# Minibinder variants against an EthD domain-containing protein

The target is an EthD domain-containing protein from Coriobacteriia.

Target sequence: MISRISLLKCKEGVSEEAFREGMMGDVRDVIARMPQLRKCEIDFVTDRQQRSHLGRGAIDIDGFIEMFFDSYGDMQQAMDEAGDALLAALEPLVEEPVSTLVAVKKVDTPVPAYLDGKAIKRVSFCDRAEGVDAATFHDEWWYTHSLLVKLMSGYCGYNQNLVIDRMVQGASVHYADLPVEGMVEFWFEDMDAFDECYSTVGFKLRASVHAAEFIGTVTTYFVEAVPVELQN

Starting binder: LLEELVELIKQLRKSRVVALSFPPADRAEYDSLIQQIRQVIFAADGESEAAVQRVIDLMKQIATLANDFKKRNA

Predicted complex (target, then binder):
């Protein structure tokens, strides 16, 4: 599955309320009619505290749009048809240029159905450590790191997005222009579950020690994920 | 013990950057220490108090290796 993740920073003078209203209005309407789109969430940042043992990176957002497509080709067709309309709908709300990650999504641990819409969502954006190439990051993060995370307890959902392309205002750019190699999604039953997980030996020893070998920075957010009802 | 681990994670990241410049002998020692850490954290008892202490000891050896290299090349 291909994920398309648009990183959004509010324009100066756009309040949180105005941002939410605009996203759930004109922007949602464009998304809802987008061809080939299988699923979409609009995620609003609710907590910016750095909740990682690694240093925080340079990403600074107020929310993101997470779109799902069956293939890269389907995503390109959707953006060819509706991408300009999406950017036009975003223009009054968010800073330009709009940065976008394109990723292969892996569901490592699906959220249980009884927690759907109830679990809290944590996202992290990761860049490569100095001297680590993309192949090394992919081998360590995509394969090895996920095995260690699966030995841990305290979370109820875990997804990895491996970045395969990066765009600035819809045009592909080099890694140096948007240095994000991975985006991870975690779900927890509540904040007490997160606090317990974060305090464990497993989180510190398995996740954080291994991550320090190949991840440069980790920028963490808690978010409110709002599904978009599609009309396509 | 866990506070010490968290501080050593910060040092591990700094030591890794220094290790990018290691000559072959120092690089081989660094790689061996990293592999020993991996063996501990993947083991069935990899969250035990003994595992934590072993990783702390290995991370201190990495920090010493990096500091000694920096002194030789100051």
């Amino acid at each position: 599955m291909i994920s398309r993740i648009s990183l959004l920073k509010c324009k100066e003078g756009v309040s949180e309320e105005a941002f939410r209203e605009g996203m759930m209005g004109d922007v949602r309407d464009v998304i809802a009619r987008m061809p080939q789109l299988r699923k979409c969430e609009i995620d609003f940042v609710t907590d910016r505290q750095q909740r990682s043992h690694l240093g925080r990176g340079a990403i600074d957002i107020d929310g993101f749009i997470e779109m799902f497509f069956d293939s890269y080709g389907d995503m390109q067709q959707a953006m060819d048809e509706a991408g300009d309309a999406l950017l036009a709908a975003l223009e009054p709300l968010v800073e330009e240029p709009v940065s976008t990650l394109v990723a292969v999504k892996k569901v490592d641990t699906p959220v249980p159905a009884y927690l759907d819409g109830k679990a809290i969502k944590r996202v992290s954006f990761c860049d490569r450590a100095e001297g680590v190439d993309a192949a090394t990051f992919h081998d360590e993060w995509w394969y090895t790191h996920s095995l260690l995370v699966k030995l841990m307890s305290g979370y109820c959902g875990y997804n990895q997005n491996l970045v395969i392309d990066r765009m600035v205002q819809g045009a592909s750019v080099h890694y140096a222009d948007l240095p994000v190699e991975g985006m991870v999604e975690f779900w927890f039953e509540d904040m007490d579950a997160f606090d317990e997980c974060y305090s464990t030996v497993g989180f510190k020893l398995r996740a954080s020690v291994h991550a320090a070998e190949f991840i440069g920075t980790v920028t963490t957010y808690f978010v409110e994920a709002v599904p978009v009802e599609l009309q396509n | 013990l866990l506070e010490e681990l968290v501080e050593l994670i910060k040092q591990l990241r700094k030591s890794r950057v220094v290790a990018l410049s290691f000559p072959p002998a120092d690089r081989a020692e660094y790689d061996s220490l990293i592999q020993q850490i991996r063996q501990v954290i993947f083991a069935a008892d990899g969250e035990s108090e003994a595992a934590v202490q072993r990783v702390i000891d290995l991370m201190k050896q990495i920090a010493t290796l990096a500091n000694d290299f920096k002194k030789r090349n100051a």

All structures here are computed, and every effect on binding is a prediction drawn from them, not a measurement.

## 1. Arg13Tyr and Glu47Trp

In the model, the Arg13Tyr, Glu47Trp mutant looks like a large step backward from the start. Binder Arg13, on helix 1, originally lies against target Leu54 and Ala212 and hydrogen-bonds to the Gly216 backbone. Glu47, in a binder loop, forms a salt bridge with target Arg206. With both charges replaced by aromatic rings, the binder cannot be placed reliably, and neither substitution can be singled out. The start remains the best design so far.

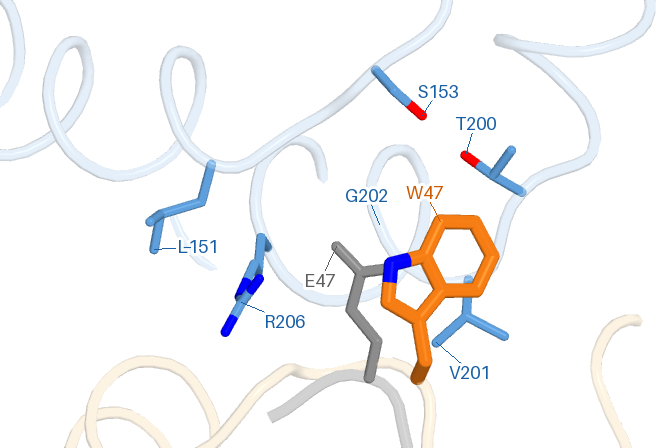
Glu47Trp overlaid on the earlier pose near target Val201, Gly202 and Arg206, with the old side chain gray, the new one orange and target residues blue. Throughout, dashed lines are the polar contacts of just the one model drawn; the text counts only contacts that most of the models share.

## 2. Ile41Leu and Ala51Gly

Ile41Leu with Ala51Gly, versus the best design so far: predicted better. On binder helix 2, Leu41 keeps isoleucine's contacts with target Leu148 and Leu205 and its backbone hydrogen bond to Arg206, while its packing shifts from Arg206 to His210. Binder Phe42 also gains target Leu147, and Gly51 gives up a marginal contact with target Leu205. Leucine branches farther from the backbone and may fit this hydrophobic patch better, though its effect is not isolated. Both substitutions carry forward.

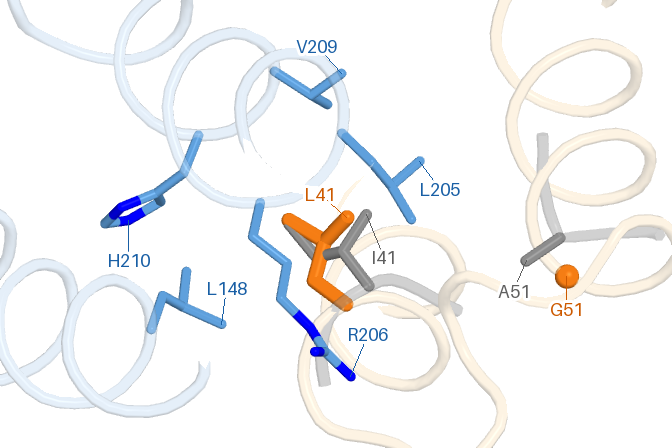
Ile41Leu and Ala51Gly with target Leu148, Leu205, Arg206, Val209 and His210.

## 3. Arg13Ala, Arg38Gln and Phe42Trp

The thing to know about Arg13Ala, Arg38Gln and Phe42Trp is that together they greatly weaken the predicted interaction. Beforehand, binder Arg38 forms salt bridges with target Glu140 and Glu213, and binder Phe42 covers target Thr144, Leu147 and Leu148. Glutamine removes that charge, tryptophan enlarges the ring, and alanine strips away the side chain that reaches target Leu54. No dependable complex emerges, and any of the three could be responsible.

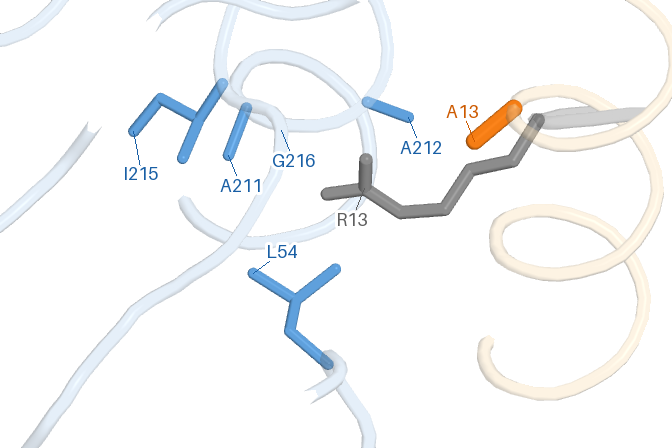
Arg13Ala overlaid on the earlier pose near target Leu54, Ala212 and Ile215.

## 4. Val17Arg, Leu20Tyr and Glu47Trp

Swap in Val17Arg, Leu20Tyr and Glu47Trp, and predicted binding ends up far weaker. In the best design so far, Val17 grazes target Glu130, Leu20 rests on the target loop at Glu130 and Gly131, and Glu47 pairs with target Arg206. All three replacements are larger, so crowding is plausible, but the mutant's placement is too uncertain to show it.

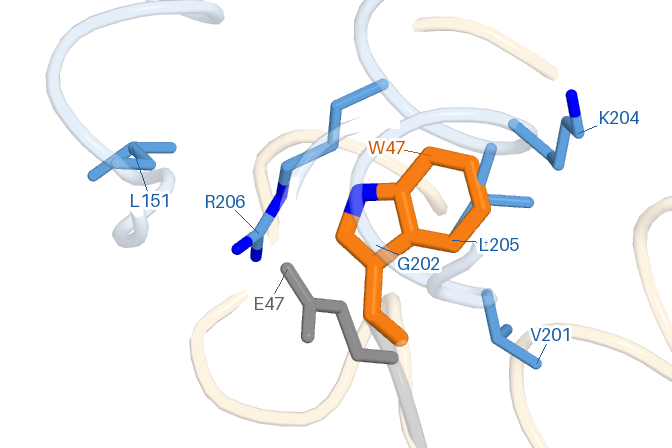
Glu47Trp overlaid on the earlier pose near target Leu151, Gly202 and Arg206.

## 5. Ile9Tyr, Leu20Thr and Glu47Gln

For predicted binding, the combination of Ile9Tyr, Leu20Thr and Glu47Gln is strongly detrimental. Binder Ile9 sits against target Ser208 and Val209; tyrosine adds His53, Ala212 and a hydrogen bond to the Lys204 backbone. However, binder Leu5 loses target Lys204, Thr20 lets go of the target loop, and Gln47 trades the salt bridge for a hydrogen bond to the backbone of target Gly202. The ring may disturb neighboring packing despite its extra contacts, though the other substitutions could share the cost.

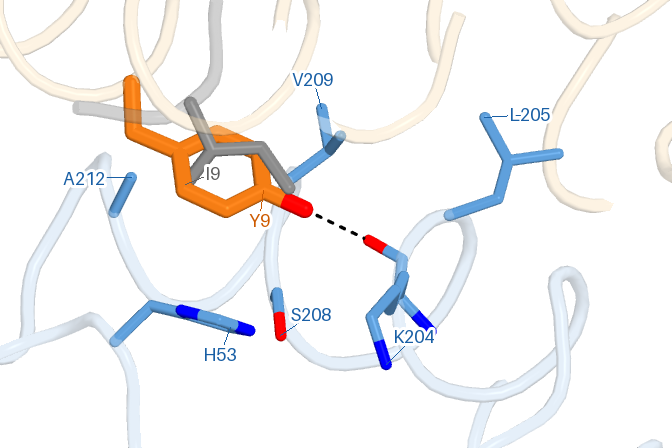
Ile9Tyr with target His53, Lys204, Ser208, Val209 and Ala212.

## 6. Lys10Arg and Arg16Tyr

The Lys10Arg, Arg16Tyr mutant looks like a major setback in the model, with no clear binding arrangement. Binder Lys10 has no lasting target contact to lose, whereas Arg16 hydrogen-bonds to the backbone of target Glu130 and lies along Glu213. Losing a flexible, positive side chain between two acidic residues seems the likelier cause, although it is not tested alone.

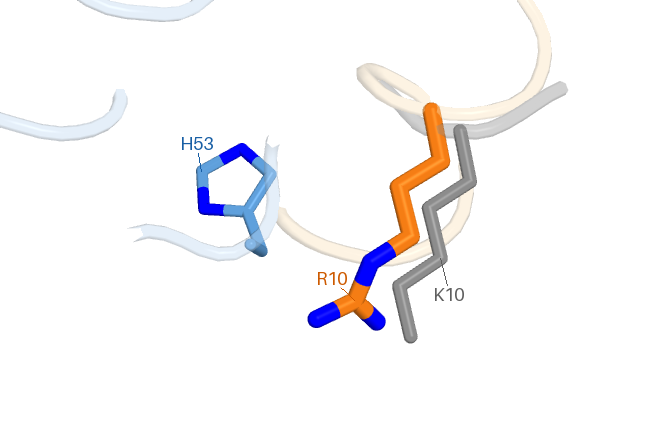
Lys10Arg overlaid on the earlier pose near target His53.

## 7. Phe42Tyr and Ala44Gln

Phe42Tyr with Ala44Gln, versus the best design so far: predicted worse. Binder Tyr42 meets the same target residues as phenylalanine, Thr144, Leu147 and Leu148, and loop position 44 still only brushes target Arg206. The contacts do not explain the decline. One possibility is the cost of burying a hydroxyl on a mostly nonpolar surface.

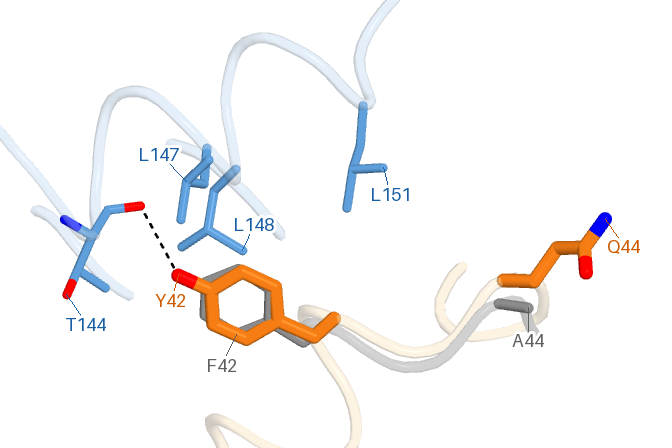
Phe42Tyr and Ala44Gln with target Thr144, Leu147, Leu148 and Leu151.

## 8. Arg13Val and Ile34Val

The thing to know about Arg13Val with Ile34Val is that the pair sharply weakens the computed interaction. The model finds no trustworthy placement for this mutant. Valine cannot reproduce the side-chain hydrogen bonding of binder Arg13, whose partner in the best design so far is the backbone of target Ile215. Binder Ile34 only skims target Glu213, but shortening it may contribute too.

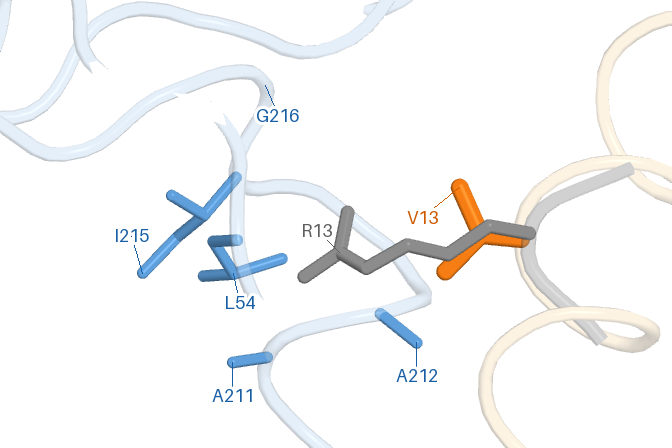
Arg13Val overlaid on the earlier pose near target Leu54, Ala212 and Ile215.

## 9. Ala43Ser and Gly46Ala

Swap in Ala43Ser and Gly46Ala, and the design is predicted to bind more strongly. Both lie in the loop between binder helices 2 and 3. Ser43 retains the backbone hydrogen bond to target Arg206, and Ala46, like glycine, makes only glancing contact with target Leu205 and Arg206. No new contact accounts for the gain, though replacing glycine may steady the loop. Both substitutions carry forward.

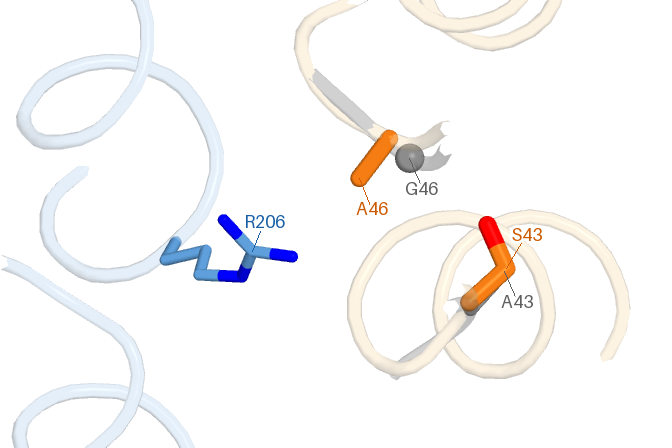
Ala43Ser and Gly46Ala with target Arg206.

## 10. Ser43Ala and Ala44Pro

For predicted binding, Ser43Ala with Ala44Pro is about neutral. Binder position 43 bonds to target Arg206 through its backbone, which serine and alanine both supply. Position 44 has no persistent target contact as either alanine or proline. The loop appears to tolerate the pair, but the best design so far keeps Ser43 and Ala44.

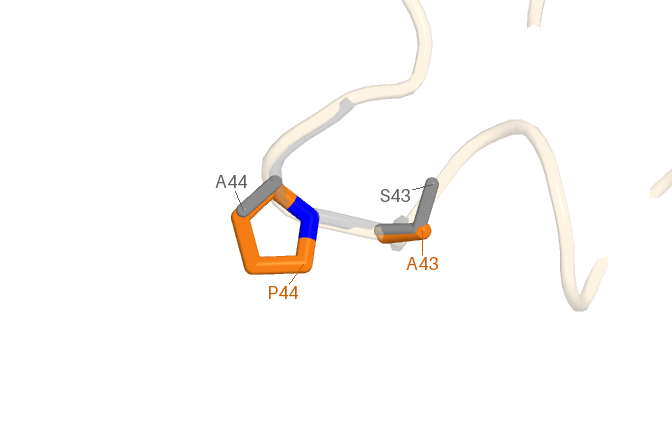
Ser43Ala and Ala44Pro, with no target residue near enough to draw.

## 11. Leu2Phe and Ala46Met

The Leu2Phe, Ala46Met mutant looks like a step backward in predicted binding. Binder Leu2 touches target Val201 and Lys204, and phenylalanine exchanges Val201 for His53. Met46 settles against target Leu205 and Arg206. Meanwhile, binder Leu5 and Val6 lose target Lys204, and binder Ile9 loses target Ser208. The added bulk at either site may unsettle the packing along helix 1.

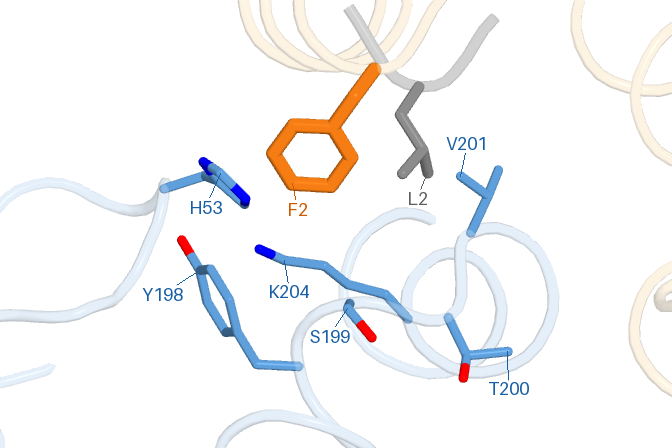
Leu2Phe with target His53, Val201 and Lys204.

## 12. Arg13Glu and Ser43Glu

Arg13Glu with Ser43Glu, versus the best design so far: predicted worse. Binder Glu13 still touches target Ala212 but loses Leu54 and the hydrogen bond to the Ile215 backbone. Binder Glu43 preserves its backbone bond to target Arg206. The contact losses point toward position 13, where glutamate is shorter than arginine and cannot act as a side-chain donor, though either new negative charge could matter.

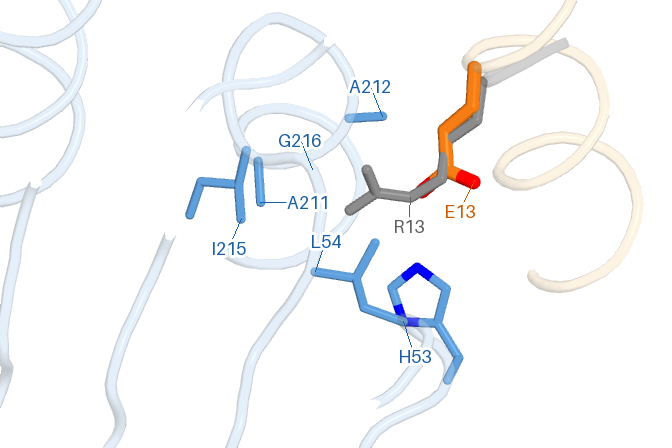
Arg13Glu with target Leu54, Ala212 and Ile215.

## 13. Leu1Met, Leu2Asp and Leu5Phe

The main point about Leu1Met, Leu2Asp and Leu5Phe is that together they weaken the modeled interaction. Binder Met1 newly reaches target Ser52 and His53, and Phe5 adds target His53 and Val209 to Lys204 and Leu205. Asp2, however, loses target Val201 and scarcely reaches Lys204. Binder Val6, Leu12 and Glu47 also lose target Lys204, Ala212 and Gly202, respectively. The lost packing may outweigh the gains.

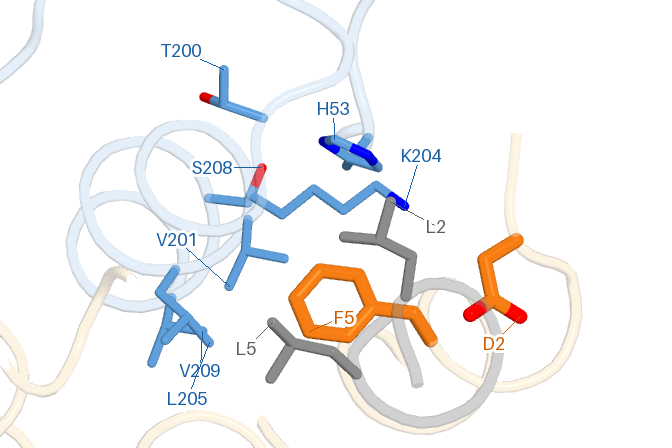
Leu5Phe and Leu2Asp with target His53, Val201, Lys204, Leu205 and Val209.

## 14. Leu8Ser, Val17Ile and Ala44Pro

Swap in Leu8Ser, Val17Ile and Ala44Pro, and predicted binding ends up stronger. With one more carbon, binder Ile17 rests against target Glu130, which valine only grazes. Binder positions 8 and 44 make no sustained target contact before or after. The closer fit at 17 is a plausible explanation, especially as Ala44Pro brings no evident gain in mutant 10, but indirect effects of the other two remain possible. All three carry forward.

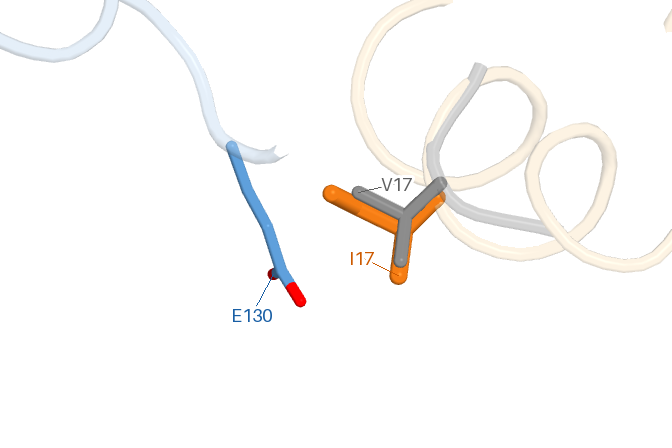
Val17Ile with target Glu130.

## 15. Leu12Phe and Arg38Lys

For binding to the target, Leu12Phe with Arg38Lys is predicted to be roughly neutral. Binder Phe12 keeps target Ala212 and adds Glu213. Lys38 preserves the salt bridges to target Glu140 and Glu213, suggesting that positive charge matters more here than arginine's particular shape. Neither substitution is kept.

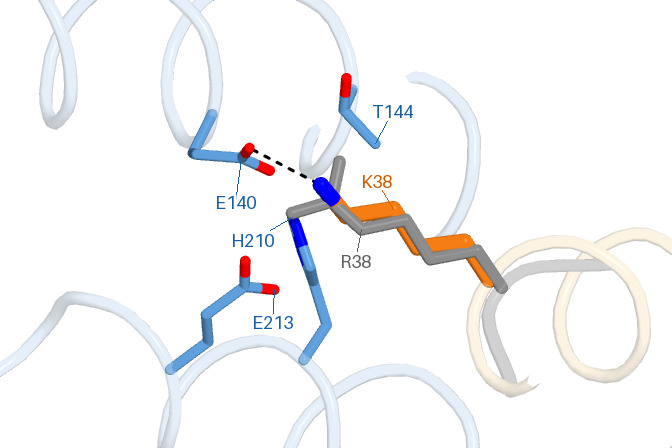
Arg38Lys with target Glu140, Thr144, His210 and Glu213.

## 16. Leu12Phe and Arg13Lys

In the model, the Leu12Phe, Arg13Lys mutant looks like a wash. Binder Phe12 again adds target Glu213. Lys13 stays against target Leu54 and Ala212 without the hydrogen bond to Ile215, and binder Val6 loses target Lys204. A long, positive side chain at 13 may therefore matter more than that bond, unless Phe12 is compensating. The best design so far is unchanged.

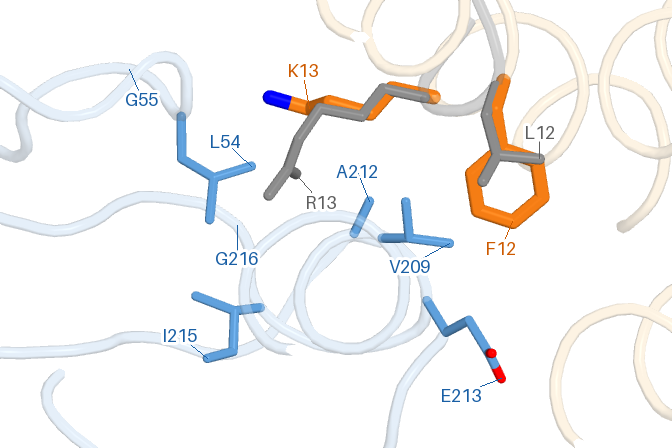
Arg13Lys and Leu12Phe with target Leu54, Ala212, Glu213 and Ile215.

## 17. Val6Ile and Glu47Asp

Val6Ile with Glu47Asp, versus the best design so far: predicted about equivalent. Binder Ile6 keeps target His53 but loses Lys204. The shorter Asp47 gives up the salt bridge to target Arg206 and only brushes that region. This bridge appears dispensable, so its loss alone is unlikely to explain mutants 1, 4 and 5. Neither substitution carries forward.

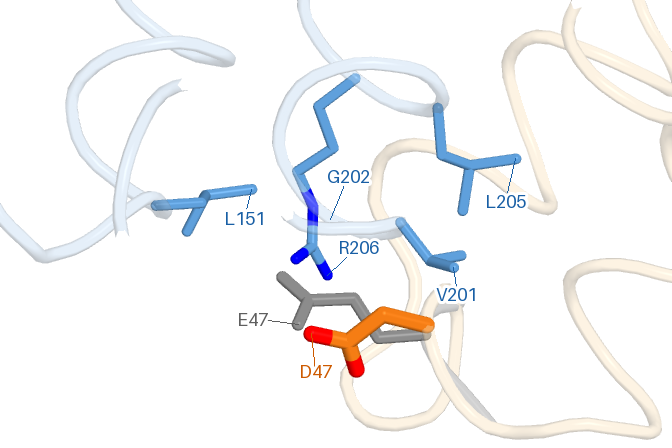
Glu47Asp with target Gly202, Leu205 and Arg206.

## 18. Ile9Phe and Ile34Val

The thing to know about Ile9Phe with Ile34Val is that the pair greatly weakens the predicted interaction. Binder Phe9 spreads beyond target Ser208 and Val209 to His53, Leu54 and Ala212, while Val34 still touches target Glu213. Binder Tyr30 gains a hydrogen bond to that glutamate, but Arg38 loses its salbridge to it, and binder Leu12 and Leu41 lose target Ala212 and Val209, respectively. As in mutant 5, a ring at 9 may disrupt the wider fit. However, Ile34Val also occurs in mutant 8 and cannot be cleared.

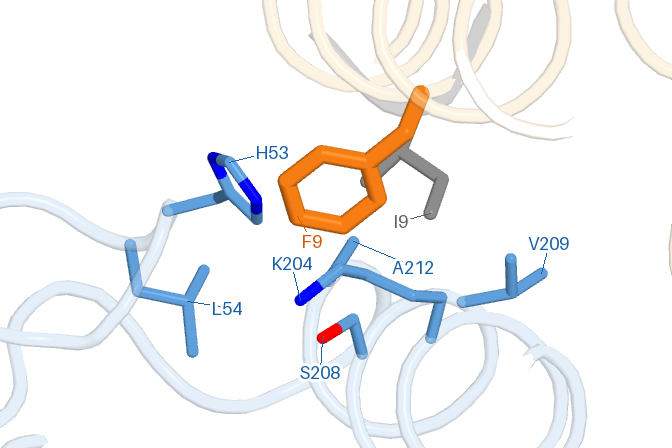
Ile9Phe with target His53, Leu54, Ser208, Val209 and Ala212.

## The best design overall

Mutant 14 ranks highest and is predicted to bind far better than the start. It carries Leu8Ser, Val17Ile, Ile41Leu, Ala43Ser, Ala44Pro, Gly46Ala and Ala51Gly.

Final sequence: LLEELVESIKQLRKSRIVALSFPPADRAEYDSLIQQIRQVLFSPDAESEAGVQRVIDLMKQIATLANDFKKRNA

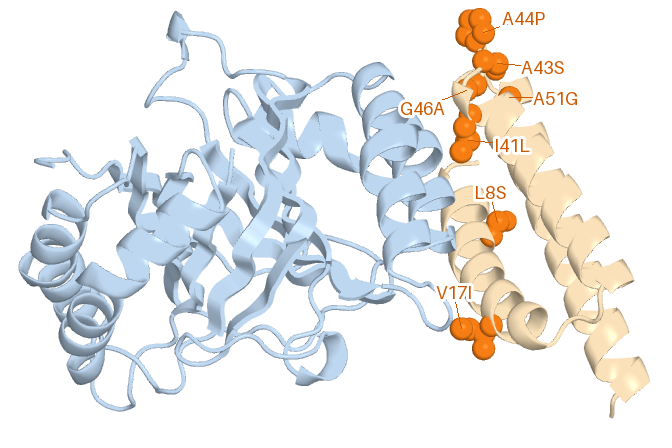
The final complex, with the target pale blue, the binder pale orange and side chains that differ from the start as orange spheres.

## What this target wants from a binder

The predictions favor aliphatic side chains along the target helix from Val201 to Ala212, supplied by binder Leu2, Leu5, Val6, Ile9, Leu12, Leu41, Val55 and Met59. Beside them, binder Phe42 provides a nonpolar ring for target Thr144, Leu147 and Leu148.

They also favor long, positive side chains: arginine or lysine at binder position 38 for target Glu140 and Glu213, either at 13 for target Leu54 and Ala212, and arginine at 16 near target Glu130, where binder Ile17 and Leu20 add packing. Target Arg206 is held by the binder's backbone around position 41, and either glutamate or aspartate appears acceptable at binder position 47.

The predictions disfavor mutants with aromatic rings at binder positions 2, 5, 9, 13, 16, 20 or 47, a larger ring at 42, or lost positive charge at 13, 16 or 38. Because the substitutions come in groups, these preferences are inferences. The predicted gains come from modest changes that preserve the main contacts, while bulky side chains often gain local contacts as others are lost.